Shaping a nanobody against the GIY-YIG domain of viral protein 019R

A lysine, with its long, positively charged side chain, stands out from one strand of our target, the GIY-YIG domain of uncharacterized protein 019R from Invertebrate iridescent virus 6. Around it lie further strands, a helical surface and a polar loop. Every structure and every verdict on binding here comes from computation, and none from experiment.

Target sequence: KIGYIYAIENNLNDEVYIGSTLRTIEERFSEHKASARRRPTCTFHKFMSLHGIEHFKIIELKKIEVNSFFELQALEESYIRDYGSLNTI

Starting nanobody: QVQLVESGGGLVQPGGSLRLSCAASGSGGRLIDVGWYRQAPGEQRESVASMIGDSVTIYADSVKGRFTISRDNAKNTVALQMNSLKPEDTAVYYCHAIIRSSRRISHYWGQGTQVTVSS

Predicted starting complex, target first:
Amino acid sequence: KIGYIYAIENNLNDEVYIGSTLRTIEERFSEHKASARRRPTCTFHKFMSLHGIEHFKIIELKKIEVNSFFELQALEESYIRDYGSLNTI
Amino acid sequence: QVQLVESGGGLVQPGGSLRLSCAASGSGGRLIDVGWYRQAPGEQRESVASMIGDSVTIYADSVKGRFTISRDNAKNTVALQMNSLKPEDTAVYYCHAIIRSSRRISHYWGQGTQVTVSS
């Protein structure tokens, strides 16, 4: 399976959200934007909704072949620990 | 402003070894991920080895046990020790870094260094 680790940054401050997906990062970004518009229940989606989704953009950090989604999540956690500031706002 | 310069490529026989080095210059922020990619003719560029932060390493399955990534923070360099080289390792190898500076995450690439494994 091909997985992606991505970062979502914004032009307003230094906060970064880290995520992963087995789909394209553009498909995943569309889901984040839709959630922020309709049902901003988590901290990150509330942050996007409050500040305007147009201020955010997604960047690929890593494309990697993985044997399972759990393997991808473990790699994601390594990035979140050091760089995912919106994962812990 | 960040520049990555690779060295250490060349021609080597199967079973041989090479050590690639990448020197970073230019100041710009906090290093998120550093490593090595390679691209053979007609193929997509693929990750070979990378280091997240100071300690977590990731290797492509095809190089596990043969290649070792290492980093010297004092010299601001990253190296790839390549042992037991095979013809299928022939490619241009690129140093790659992801660097975060004020509100921006950017990818940086070196110019590439040719590694050729042939008898």

Numbering runs sequentially along each chain, rather than by an antibody scheme. Replacements are always in the binder, and each mutant is built on and compared with the current lead, initially the starting nanobody.

1. In CDR3, R103 lies along the target's L12–D14 loop and hydrogen-bonds to the backbone of N11 and L12. Is predicted binding weaker or stronger with R103Y? Result: Neither, and the current lead stays. The tyrosine covers target N11 through D14 and keeps the bond to L12, so a ring can apparently stand in for arginine.

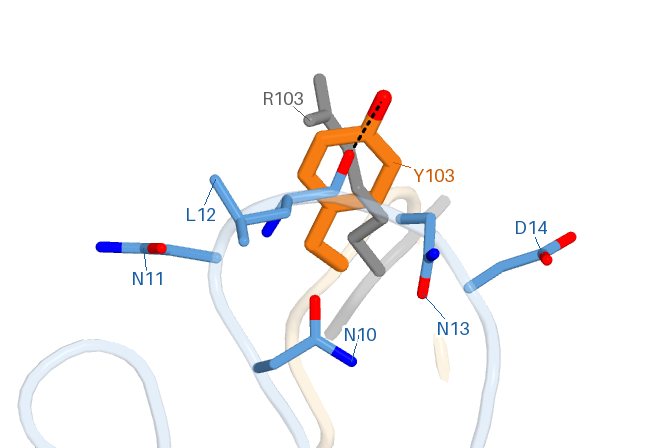
R103Y beside target N10–D14, with the old side chain gray, the new one orange and target residues blue. In every panel, a dashed line is a polar contact in that particular model; a bond that most other predictions lack is treated as absent in the text.

2. Next door, S102 only grazes target D14. Is predicted binding preserved, improved or reduced following S102N? Result: Improved, and this mutant becomes the current lead. The asparagine has no lasting contact with the target, so the contacts leave the gain unexplained.

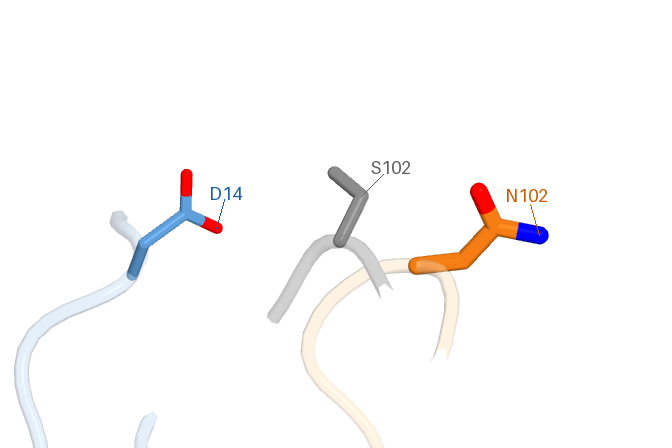
S102N near target D14.

3. G53 in CDR2 brushes target Y83, while R100 in CDR3 rests against target D14 and V16 and bonds to the D14 backbone. Can you tell me whether G53I with R100Y improves predicted affinity? Result: No, it is steady, and neither is kept. The isoleucine only skims target D82 and Y83. The tyrosine retains arginine's contacts and adds a hydrogen bond to D14, but binder R103 loses its salt bridge there, perhaps an even trade.

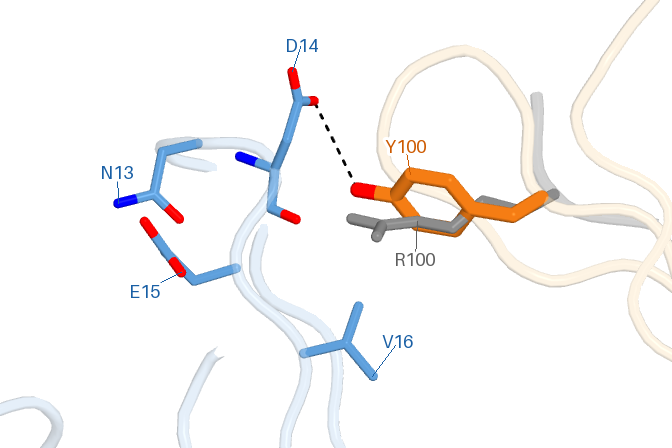
R100Y with target N13–V16.

4. R103 now bonds to the backbone of target L12, touches N13 and forms a salt bridge with D14. Does R103S favour or disfavour modelled binding? Result: It disfavours binding, and we discard it. Serine touches only D14. Since uncharged tyrosine was tolerated, lost reach is a likelier cause than lost charge.

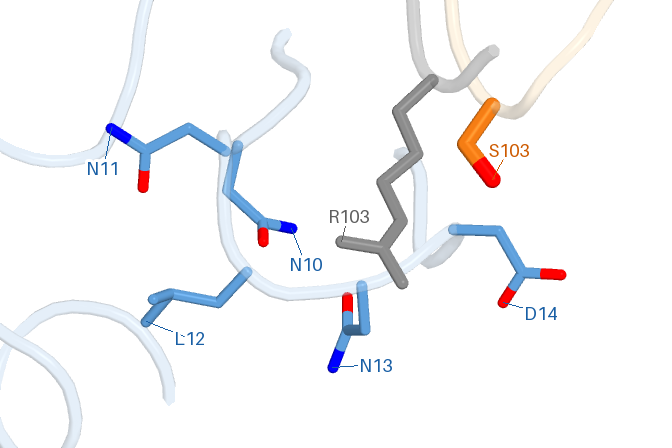
R103S beside target N10–D14.

5. Return to R100, which meets target D14 and V16. Could R100H give a tighter predicted hold? Result: Yes, and this is now the current lead. Histidine touches D14 and target Y83, hydrogen-bonding to the latter. Binder R104 gains a salt bridge to target E9, while R103 loses its bonds to the loop. A compact ring may fit better between loop and helix, although the Y83 bond does not persist in later models.

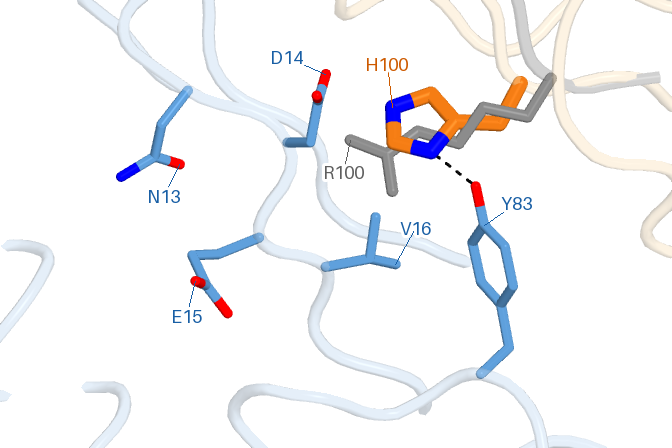
R100H with target N13–V16 and Y83.

6. S50 in CDR2 hydrogen-bonds to target K62, our opening lysine. Does S50G make this a weaker binder in the model? Result: No, predicted binding is unchanged, and we keep serine. Glycine makes no steady contact, and binder R104 loses its bridge to target E9. Both interactions seem dispensable.

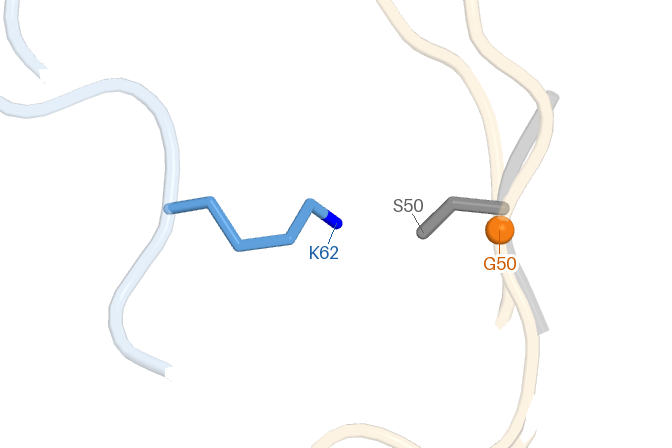
S50G near target K62.

7. D33 in CDR1 forms a salt bridge with target K62, and both touches and hydrogen-bonds to target Y79. Is predicted binding weaker or stronger with D33E? Result: Neither, so aspartate stays. Glutamate reproduces all these contacts, suggesting room for one extra methylene group.

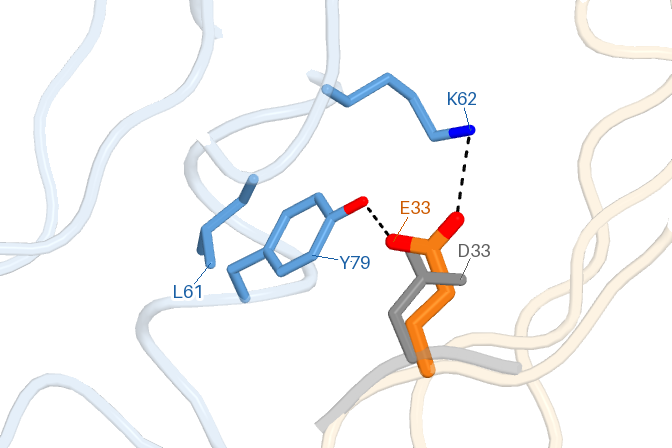
D33E with target L61, K62 and Y79.

8. In CDR2, V56 rests on target S78 and I58 on target L75, both helical residues. Is predicted binding preserved, improved or reduced following V56T with I58V? Result: Preserved, and neither is adopted. Threonine adds a hydrogen bond to S78, while the shorter valine only grazes target I64 and L75. A gain may offset a loss, or both may matter little.

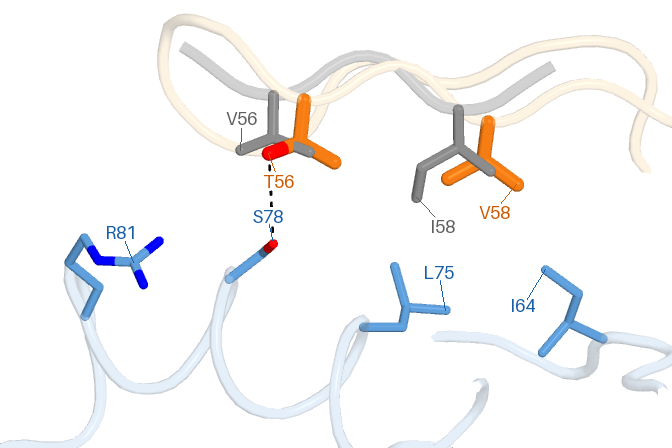
V56T and I58V with target I64, L75, S78 and R81.

9. Consider D33 again, paired with target K62 and Y79. Can you tell me whether D33N improves predicted affinity? Result: No, it holds level, and the current lead stands. Asparagine gives up the salt bridge but keeps the Y79 bond and adds one to the target's L61 backbone, while binder S47 picks up K62. Hydrogen bonds can apparently substitute for the charge pair.

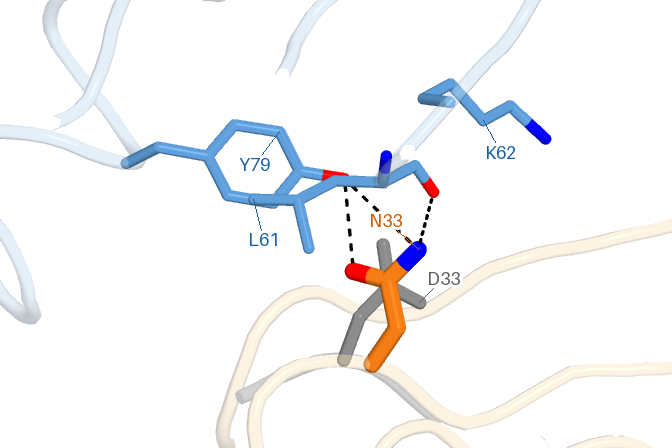
D33N with target L61, K62 and Y79.

10. V34 in CDR1 has no steady target contact, and R103 now lies against target N11, L12 and N13. Does V34S with R103F favour or disfavour modelled binding? Result: It favours binding, and both enter the current lead. Phenylalanine spans N11 through D14, binder I105 gains contact with target E9, and S34 stays off the interface. A flat ring against the loop is a plausible reason, but neither replacement is tested alone.

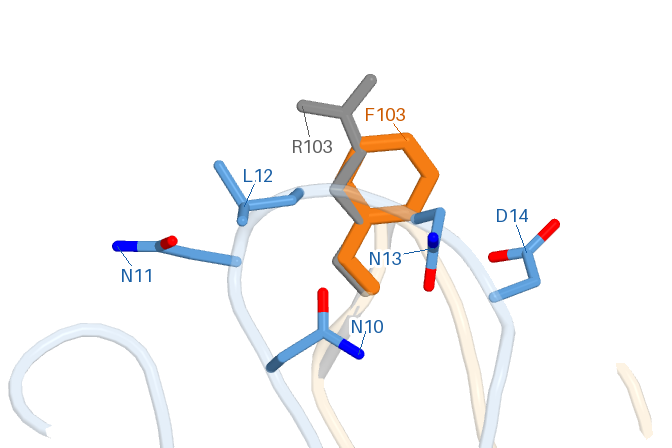
R103F beside target N10–D14.

11. H100 touches target D14, and F103 covers N11 through D14. Could H100R with F103R give a tighter predicted hold? Result: No, a looser one, so both rings stay. The arginines bond to the loop's backbone and R103 bridges to D14, yet binder I105 loses target V16, and binder I52 and V56 lose target S78. Perhaps the long, flexible side chains seat the binder less well despite their polar bonds.

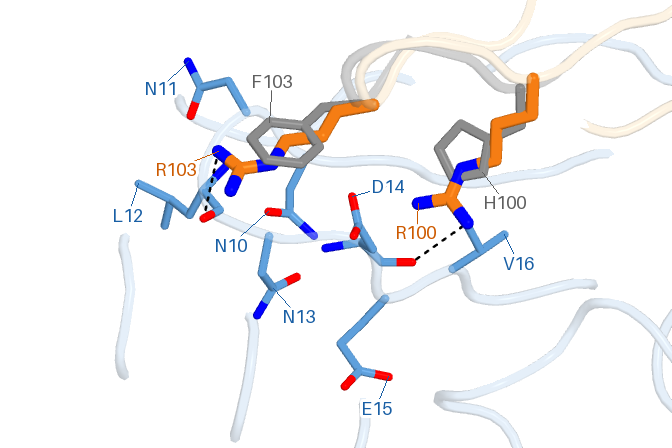
F103R and H100R with target N10–V16.

12. V56 touches target S78, while R104 in CDR3 sits close to the like charge of target K57. Does V56L with R104Y make this a weaker binder in the model? Result: Yes, weaker, and both are dropped. Tyrosine meets target E9 and N11, leucine only skims L75 and S78, and binder I105 loses E9. Removing a possible repulsion is not enough, and either replacement could be responsible.

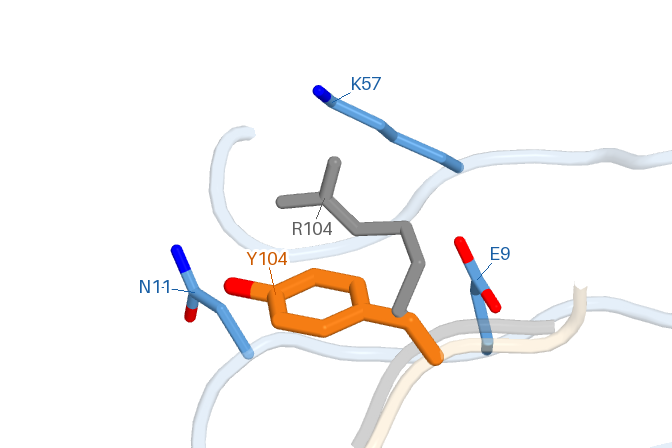
R104Y with target E9, N11 and K57.

13. I58 rests on target L75, and R104 remains near target K57. Is predicted binding weaker or stronger with I58W and R104Y together? Result: Weaker, so the current lead stands. Tryptophan reaches target I64 as well as L75, while tyrosine only brushes E9 and N11. Suspicion falls on R104Y, shared with the previous mutant, but extra bulk in CDR2 could also explain both losses.

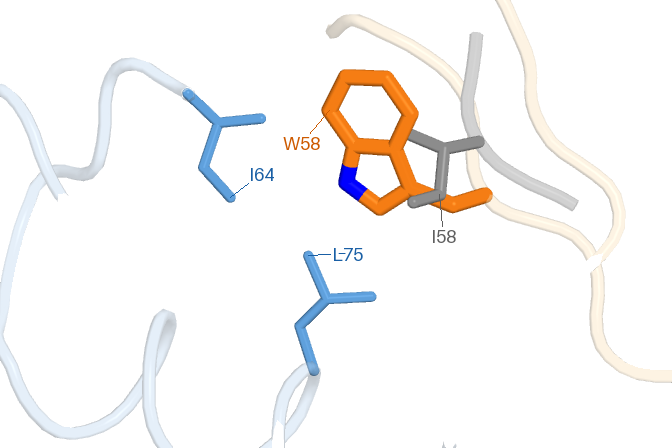
I58W with target I64 and L75.

14. I105 in CDR3 lies against the target's E9, V16 and I59, and its backbone hydrogen-bonds to E9. Is predicted binding preserved, improved or reduced following I105W? Result: Greatly reduced, and isoleucine stays. Tryptophan keeps the backbone bond and touches target A7, V16, I18, I59, L61 and Y83, but binder I52 and V56 lose target S78. Despite its wider reach, the ring is probably too large and shifts the binder.

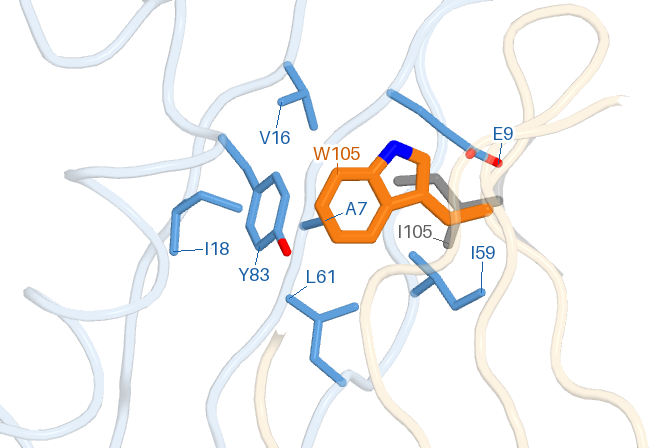
I105W with target A7, E9, V16, I18, I59, L61 and Y83.

15. F103 covers the target's N11–D14 loop, and R104 neighbours target K57. Can you tell me whether F103Y with R104H improves predicted affinity? Result: No, it is steady, and neither is kept. Tyrosine covers the same residues, and histidine hydrogen-bonds to target E9, which binder I105's side chain no longer touches. The charge near K57 appears to be no great handicap.

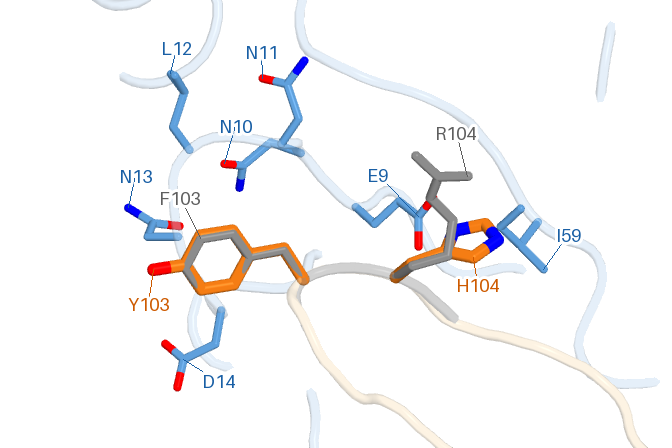
F103Y and R104H with target E9–D14 and I59.

16. D33 still holds its salt bridge to target K62 and its hydrogen bond to target Y79. Does D33W favour or disfavour modelled binding? Result: It strongly disfavours binding, and we discard it. Tryptophan leans on both residues but bonds to neither, and binder I52 and V56 lose target S78. Since asparagine was tolerated, bulk or the missing Y79 bond is a likelier cause than charge.

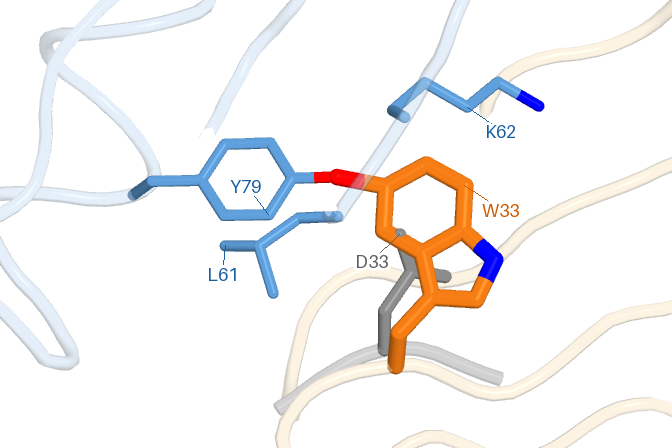
D33W with target L61, K62 and Y79.

17. Look again at F103, lying across target N11 through D14. Could F103H give a tighter predicted hold? Result: No, the hold stays similar, and phenylalanine remains. Histidine touches N11 through N13 and hydrogen-bonds to D14 and the N13 backbone. Covering this loop seems to count for more than adding bonds to it.

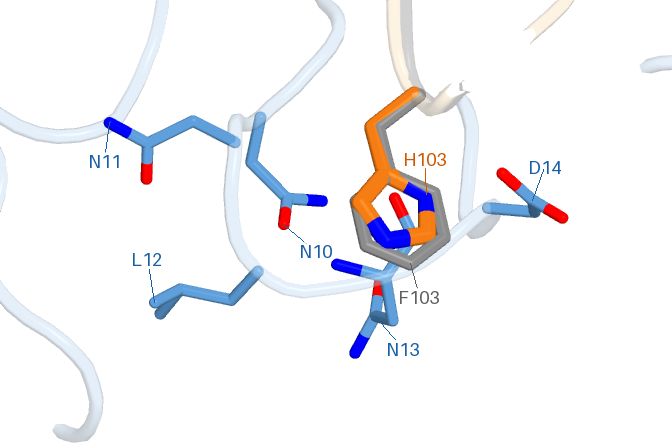
F103H beside target N10–D14.

18. R30 in CDR1 rests on target Y83, and I105 meets target E9, V16 and I59. Does R30E with I105A make this a weaker binder in the model? Result: Yes, far weaker, and both are dropped. Glutamate still touches Y83. Alanine keeps the backbone bond to E9, but its side chain reaches only I59. Lost nonpolar contact is a likely cause, though the charge reversal may contribute.

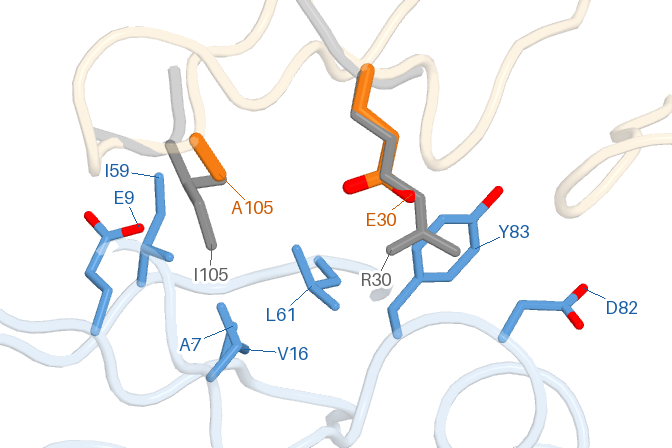
I105A and R30E with target A7, E9, V16, I59, L61, D82 and Y83.

19. I32 in CDR1 lies against target Y79 and Y83. Is predicted binding weaker or stronger with I32Y? Result: Neither, so isoleucine stays. Tyrosine trades Y79 for target L61, and its backbone bonds to Y83. Binder I52 and V56 lose target S78 here too, so that loss alone probably cannot explain the earlier declines.

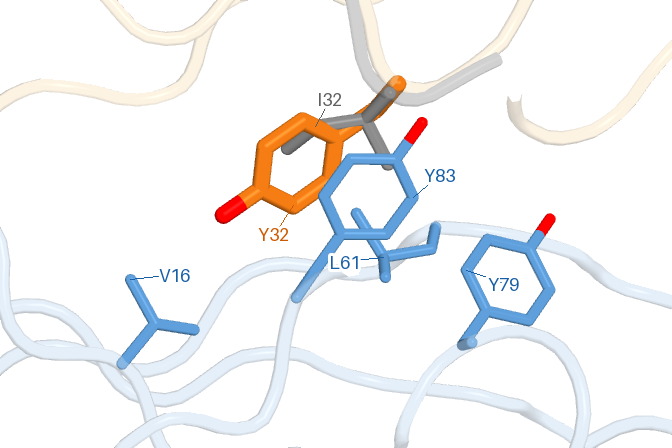
I32Y with target V16, L61, Y79 and Y83.

The best design overall is mutant 10, carrying V34S, R100H, S102N and R103F. Its interface is modelled with confidence, and its predicted binding is far better than that of the starting nanobody.

Final nanobody: QVQLVESGGGLVQPGGSLRLSCAASGSGGRLIDSGWYRQAPGEQRESVASMIGDSVTIYADSVKGRFTISRDNAKNTVALQMNSLKPEDTAVYYCHAIIHSNFRISHYWGQGTQVTVSS

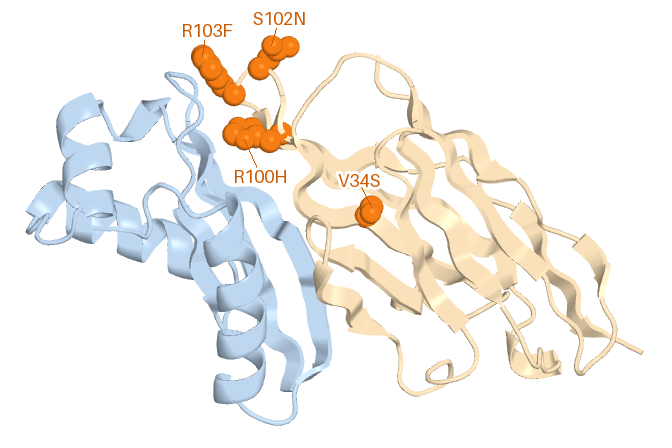
The final complex, with the target pale blue, the binder pale orange and side chains that differ from the start as orange spheres.

What, then, does this target want? The predictions favour a medium-sized hydrophobic side chain at binder position 105, with isoleucine meeting target E9, V16 and I59. At binder position 33 they favour a modest polar group that hydrogen-bonds to target Y79, with a salt bridge to K62 optional. Along the target's N11–D14 loop they favour histidine at binder position 100 and a ring at 103, where phenylalanine, tyrosine and histidine fare similarly. Asparagine at 102 also helps, for no visible reason. Binder I32, I52, V56 and I58 supply nonpolar contact with the helical surface and tolerate some variation where tested.

The predictions argue against tryptophan at 33 or 105, serine at 103, and arginines at both 100 and 103. Alanine at 105, glutamate at 30, tyrosine at 104 and larger residues at 56 or 58 deserve caution, though each was tried only in a pair. Throughout, the models favour side chains of the right size over those that simply add contacts.